# Designing a minibinder against a nuclear transport factor 2 family protein

The target is a nuclear transport factor 2 family protein from Lactobacillales.

Target sequence: MTEQLLEKHFRQVNRAMVDQDIDTLEVLLDKEMSLIHMTGYVQPKAEWLADIASGQMSYFSSTHEKVENVKIEGNRAKMTSYDLVEASIWGSTRHTWRLKMDVHFEKKDGDWKIVKQIASTF

Starting binder sequence: NKEIIFEKGDVIYRLFLSEDPDRDAVELQYGDLLLVAKIVKDENGEKKIAAFSSKSLEDFSEKEKELFEEAVKLAKKIKEEFQ

A model of the two together, with the target as the first chain:
Amino acid sequence: MTEQLLEKHFRQVNRAMVDQDIDTLEVLLDKEMSLIHMTGYVQPKAEWLADIASGQMSYFSSTHEKVENVKIEGNRAKMTSYDLVEASIWGSTRHTWRLKMDVHFEKKDGDWKIVKQIASTF
Amino acid sequence: NKEIIFEKGDVIYRLFLSEDPDRDAVELQYGDLLLVAKIVKDENGEKKIAAFSSKSLEDFSEKEKELFEEAVKLAKKIKEEFQ
Repeated sequence: MTEQLLEKHFRQVNRAMVDQDIDTLEVLLDKEMSLIHMTGYVQPKAEWLADIASGQMSYFSSTHEKVENVKIEGNRAKMTSYDLVEASIWGSTRHTWRLKMDVHFEKKDGDWKIVKQIASTF
Repeated sequence: NKEIIFEKGDVIYRLFLSEDPDRDAVELQYGDLLLVAKIVKDENGEKKIAAFSSKSLEDFSEKEKELFEEAVKLAKKIKEEFQ
């Protein structure tokens, strides 16, 4: 039940980023959320959402492969998600990124929020 | 907005120059490696490198590490070198 809810939550984030749905992203992501890129660059939520809104990060599709290593401890949770994401990053060549995402959640006011996303490849 | 494309050996370079200097970026493509880099400012106003790669850094070959360093240097100098 809760594992499926967390997986659904992250899939909603990926759908929202493809749809450029900033309002949904604001709700699903904690205000202090950061996205840690494969290079170690820590991108704040506000910068990531601005890049999506401006088209500097354009997401064309997201194909969900699987989730594993789900751990839930009280109001904190984490999981690993495997997704194929087609994107153009800062105007770059459109490329399908094989993303292994470590996703961290906190439950706040009865709702799960993503507080951190850590990207690597598979 | 302006895009400069050139090749050097087996590497394809794409430089994106924008009227907004905060949107300049550089892309290097080499085999299955795609690198994208730009300058961003942190909360203290200090410039740092933001970068994406199609591979994790620990999986880079020596050549790919050299290309990453080159992408960083180009991102720092893009307006100075190509205006």

All structures and outcomes here are computed predictions, not measurements.

## A51→K and K55→Q

What happens when A51→K is paired with K55→Q? The binder's A51, on strand 5, rests against the target's T39 and hydrogen-bonds to it through the backbone, while loop residue K55 grazes the target's M38 and T121.

The mutant ranks lower. Both positions keep their contacts, but the binder's F52 loses the target's H37 and M57, hinting at a shifted fit.

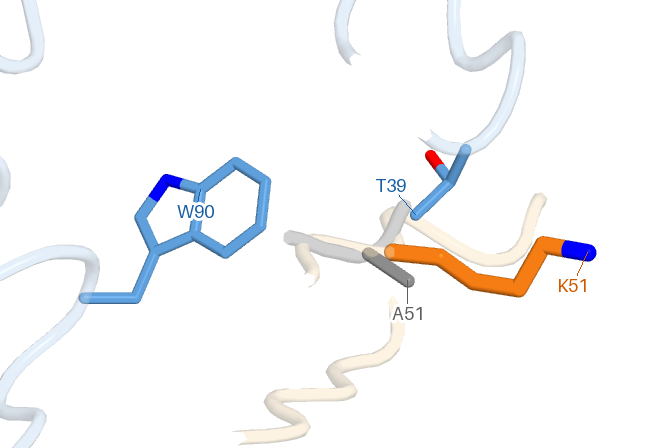
A51→K beside the target's T39 and W90, with the old side chain gray, the new one orange and target residues blue. Here and below, any dashes link polar atoms that lie close in one sampled model; the text goes by what most predictions agree on, which may be fewer bonds.

## V36→D and S56→Y

How do V36→D and S56→Y fare? On strand 4, V36 lies against the target's W90 and S92, and loop residue S56 hydrogen-bonds to the target's T121.

The pair is predicted to be severely damaging, and the complex cannot be modelled reliably. Burying a charge against tryptophan is a plausible cost, though the bulky tyrosine could also be responsible.

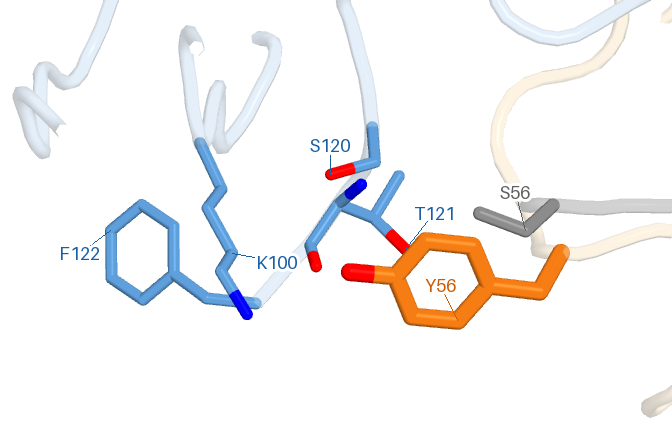
S56→Y, overlaid on the earlier pose, with the target's K100, S120, T121 and F122.

## K55→M

What does K55→M do alone? The binder's lysine only brushes the target's M38 and T121.

The substitution is predicted to be tolerated, with about the same rank, and the starting design stays. Methionine just skims T121, suggesting that this position contributes little.

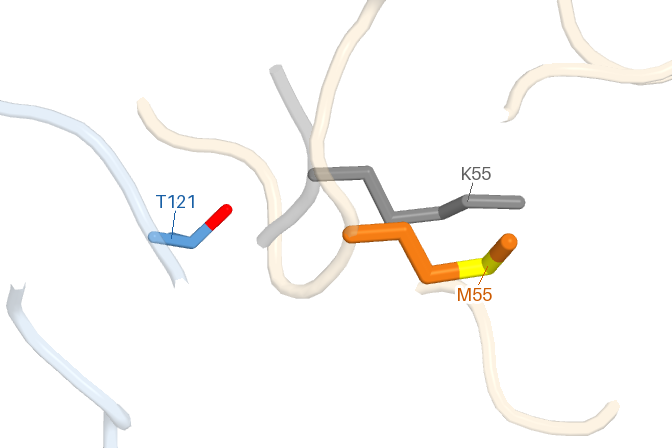
K55→M near the target's T121.

## K38→V and I49→F

What comes of K38→V with I49→F? The binder's K38, on strand 4, leans on the target's W90, and I49, on strand 5, hardly reaches the target's Y41.

Predicted affinity falls. V38 still meets W90, and F49 makes a backbone hydrogen bond to the target's T39, but the binder's V36 and A50 both lose W90. Poorer coverage of that ring may be the cost.

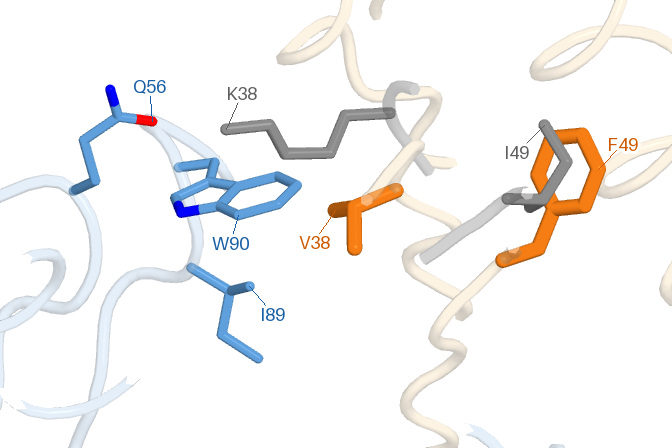
K38→V and I49→F, with the target's Q56, I89 and W90.

## K38→R and A51→K

How does K38→R combine with A51→K? The binder's original residues touch the target's W90 and T39, respectively.

This mutant ranks worse. R38 keeps W90 and adds salt bridges to the target's E47 and D51 and a hydrogen bond to its Q56, while the binder's V36 and V40 lose contacts. Exposed salt bridges often gain little over water. A51→K is a suspect in both mutants carrying it, but is never tested alone.

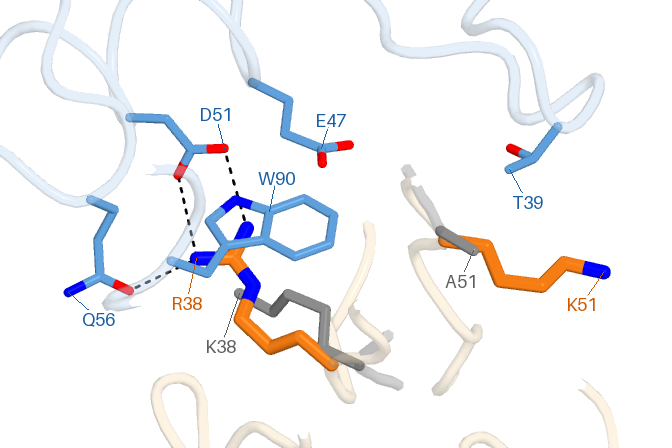
A51→K and K38→R, with the target's T39, E47, D51, Q56 and W90.

## K38→M and F68→N

What about K38→M with F68→N? K38 sits against the target's W90, and F68, on the binder's helix, meets the target's T39.

Predicted affinity drops sharply. M38 contacts the target's I89 instead of W90, and N68 scarcely reaches T39. Losing that packing may matter, and replacing a helix phenylalanine with asparagine could also unsettle the binder's fold.

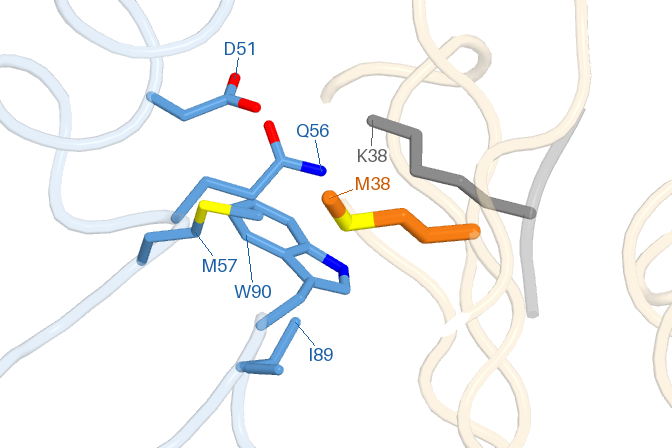
K38→M, with the target's D51, Q56, M57, I89 and W90.

## E27→Q and L34→F

What follows from E27→Q and L34→F? On strand 3, E27 touches the target's S92 and T93 and hydrogen-bonds to T93, including its backbone. On strand 4, L34 nestles against the target's H95 and W97.

The mutant ranks higher and becomes the best design so far. Q27 preserves the hydrogen bonds, while F34 keeps H95 and W97 and also reaches T93. A phenyl ring may cover this aromatic patch better, although the pair shares the credit.

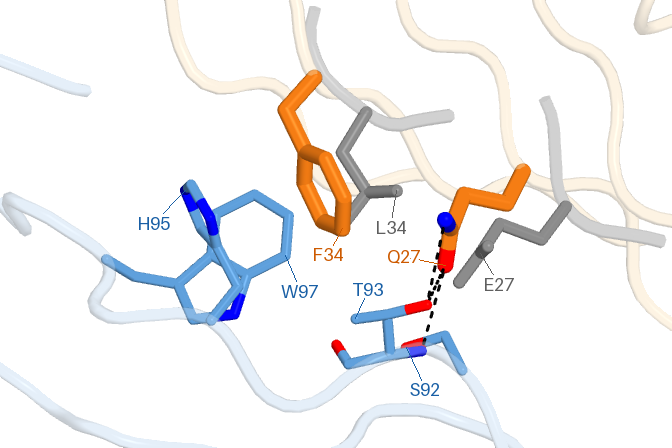
L34→F and E27→Q, with the target's S92, T93, H95 and W97.

## S54→N and S56→L

How does the binder's loop respond to S54→N and S56→L? In the current design, S54 makes a backbone hydrogen bond to the target's T121, which S56 only grazes.

The pair is predicted to strengthen binding and is carried forward. N54 settles against the target's W97, and L56 against its M38 and S120. Leucine beside methionine probably buries nonpolar surface that serine leaves open, though neither substitution is isolated.

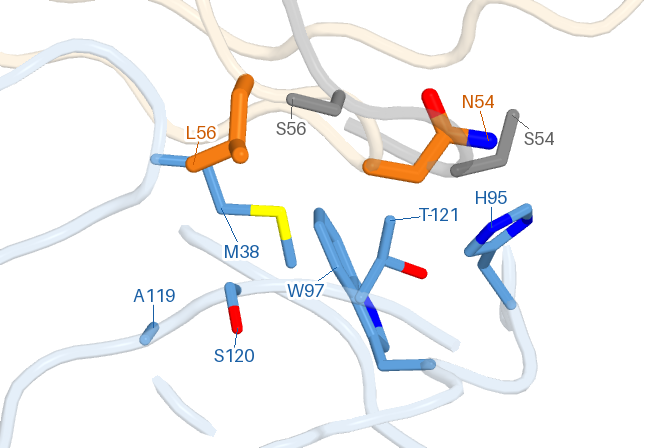
S54→N and S56→L, with the target's M38, H95, W97, A119, S120 and T121.

## A50→S and F52→G

What is the effect of A50→S and F52→G on strand 5? A50 touches the target's Y41 and W90, and F52 sits among its H37, M57, I89, W90 and W97.

The mutant ranks far lower. S50 retains its neighbors, but G52 makes only glancing contacts. Glycine probably leaves a hydrophobic pocket empty and loosens the strand, and a polar group at 50 may add to the penalty.

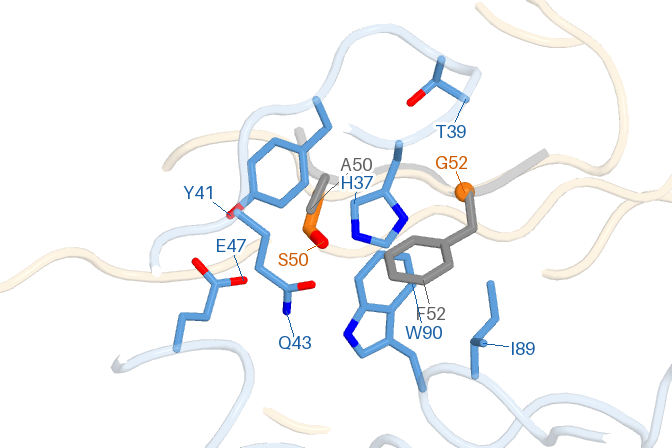
F52→G and A50→S, with the target's H37, T39, Y41, Q43, E47, I89 and W90.

## F52→V

And F52→V alone? The binder's phenylalanine occupies the target pocket formed by H37, M57, I89, W90 and W97.

Predicted affinity rises, making this the best design so far. Valine gives up M57 but keeps the rest, and the binder's F34 gains the target's S92. A compact side chain that favors strands may fit more comfortably than a ring while still occupying the pocket.

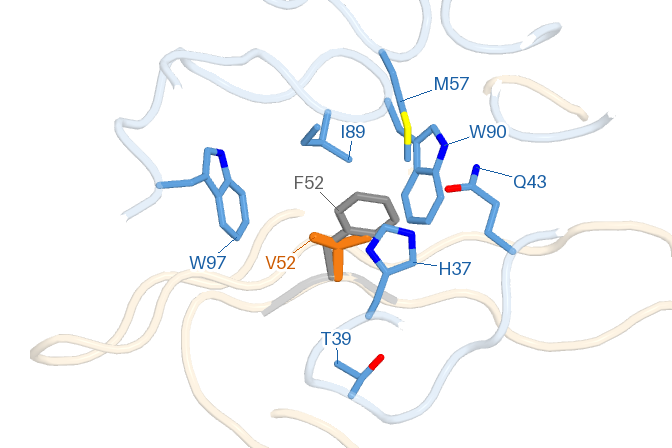
F52→V, with the target's H37, T39, Q43, M57, I89, W90 and W97.

## R14→M and L35→K

Where do R14→M and L35→K lead? R14, on strand 2, rests against the target's T93, while L35, on strand 4, has only a faint contact with the target's T39.

The pair is predicted to be very damaging, leaving no trustworthy model of the complex. L35 alternates with the target-facing F34 and V36, so it may point toward the binder's core, where lysine would be costly. The loss of arginine could also contribute.

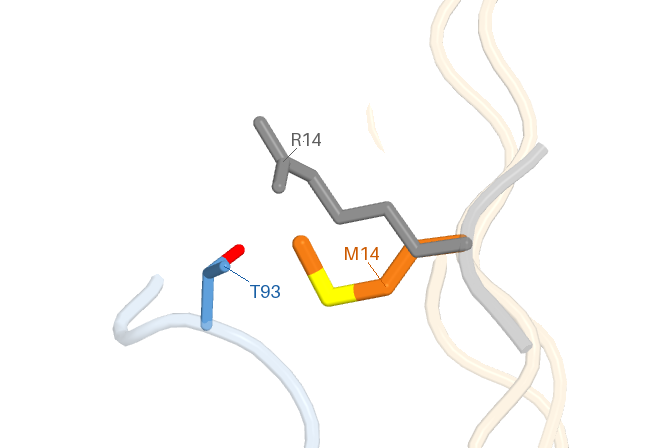
R14→M, overlaid on the earlier pose, beside the target's T93.

## Q27→E and K48→R

What happens with Q27→E and K48→R? The binder's Q27 hydrogen-bonds to the target's T93, and K48, on strand 5, lies along the target's Y41.

The rank is essentially unchanged, and neither substitution is kept. E27 makes the same hydrogen bonds, while R48 finds no lasting partner. Hydrogen bonding at 27 seems to matter more than charge.

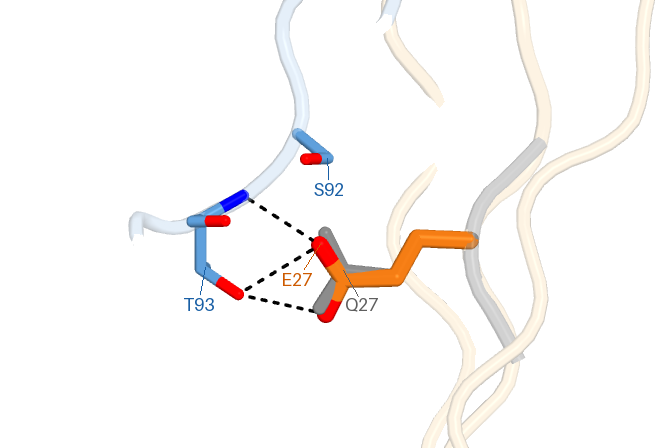
Q27→E beside the target's S92 and T93.

## V40→F and V52→I

How do V40→F and V52→I perform together? On strand 4, V40 contacts the target's Y41, and V52 sits among its H37, I89, W90 and W97.

They are predicted to weaken binding. I52 keeps the same neighbors, but F40 almost loses Y41, and the binder's K38 drops a hydrogen bond to the target's Q56. Added bulk at either position may disturb the fit.

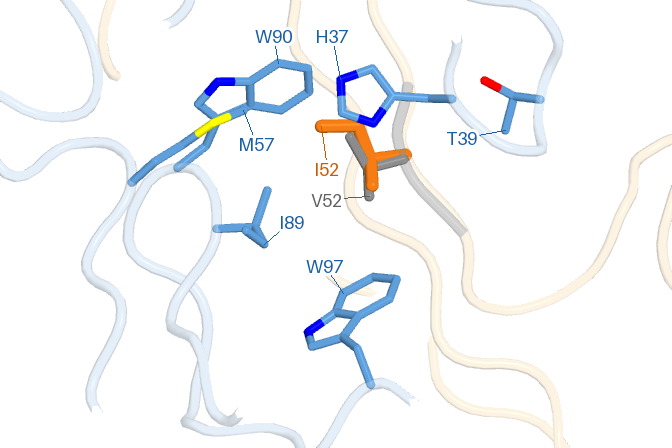
V52→I, with the target's H37, T39, M57, I89, W90 and W97.

## V40→R

What does V40→R do by itself? The binder's valine rests against the target's Y41.

Predicted affinity holds about level, and valine stays. Arginine trades Y41 for salt bridges with the target's E47 and D51. As with R38, reaching these acids brings no evident gain, perhaps because shedding water offsets the attraction.

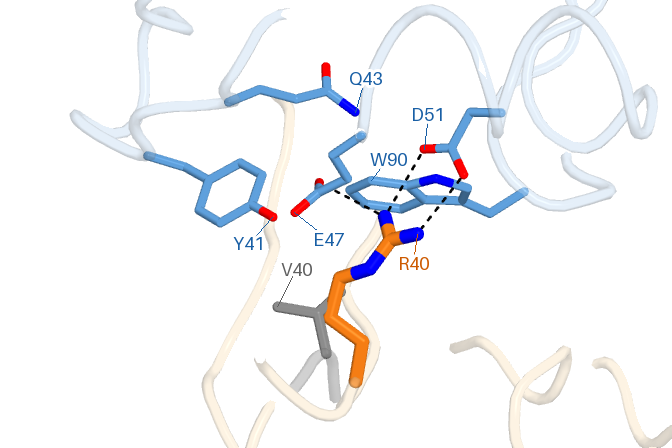
V40→R, with the target's Y41, Q43, E47, D51 and W90.

## F34→L and N54→Q

What results from F34→L with N54→Q? The binder's F34 spans the target's S92, H95 and W97, and N54 also touches W97.

The mutant ranks about the same and is not adopted. L34 retains only H95, while Q54 stays against W97. The contacts do not explain the steady rank, which cautions against crediting phenylalanine alone for the earlier gain.

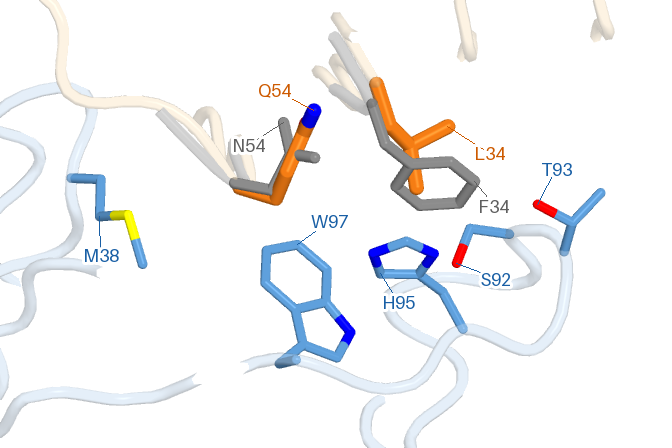
F34→L and N54→Q, with the target's M38, S92, T93, H95 and W97.

## A37→V

Does A37→V make a difference? This strand 4 alanine has only a slight contact with the target's W90.

The substitution is predicted to be neutral and is left out. Valine makes no consistent target contact, so the position probably lies outside the working interface.

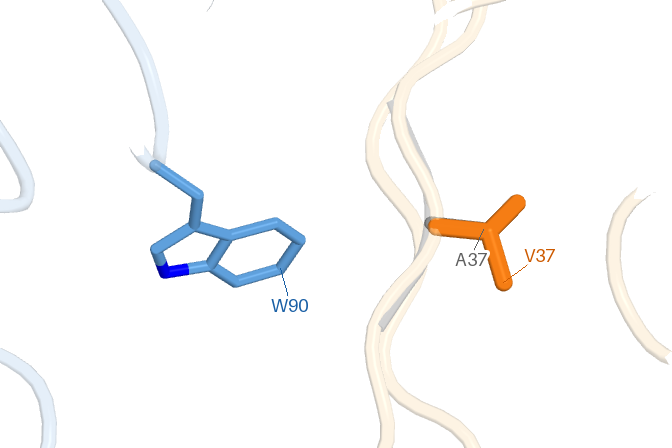
A37→V near the target's W90.

## F16→I

How does F16→I fare? On strand 2, F16 covers the target's loop residues G91 and S92.

Predicted affinity stays much the same, and F16 remains. Isoleucine covers the same residues, suggesting that an aromatic ring is optional here.

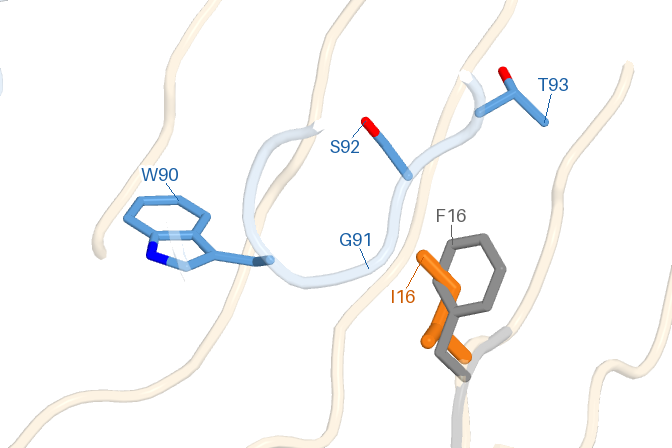
F16→I, with the target's W90, G91, S92 and T93.

## What this target wants

The best design overall carries E27→Q, L34→F, F52→V, S54→N and S56→L. It ranks far higher than the start, with a confidently predicted interface.

Final sequence: NKEIIFEKGDVIYRLFLSEDPDRDAVQLQYGDLFLVAKIVKDENGEKKIAAVSNKLLEDFSEKEKELFEEAVKLAKKIKEEFQ

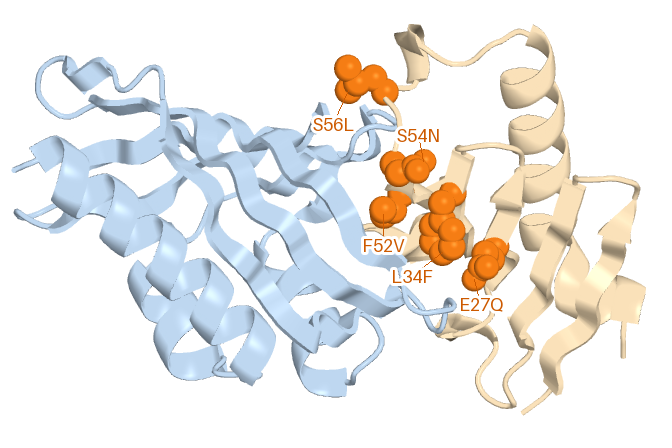
The final complex, with the target pale blue, the binder pale orange and side chains that differ from the start as orange spheres.

The predictions favor a largely nonpolar strand face against the target's H37, I89, W90 and W97. Valine at binder position 52 is the best-supported choice, since it improves the rank on its own. V36, A50 and the long side chain of K38 surround the target's W90, while phenylalanine or leucine at 34 meets its H95.

Around that center, the models favor glutamine or glutamate at binder position 27 to hydrogen-bond to the target's T93, and a hydrophobic residue at 16 over its G91 and S92. The binder's N54 and L56 together extend the interface across the target's W97, M38 and S120. The binder's backbone at 51 and 57 hydrogen-bonds to the target's T39 and M38, respectively.

The predictions argue against emptying the pocket with glycine at binder position 52, placing charges at 35 or 36, or replacing F68 with asparagine, and more mildly against replacing K38 or putting lysine at 51. Each warning comes from paired substitutions, so individual blame is uncertain. Extra salt bridges to the target's E47 and D51 show no predicted benefit.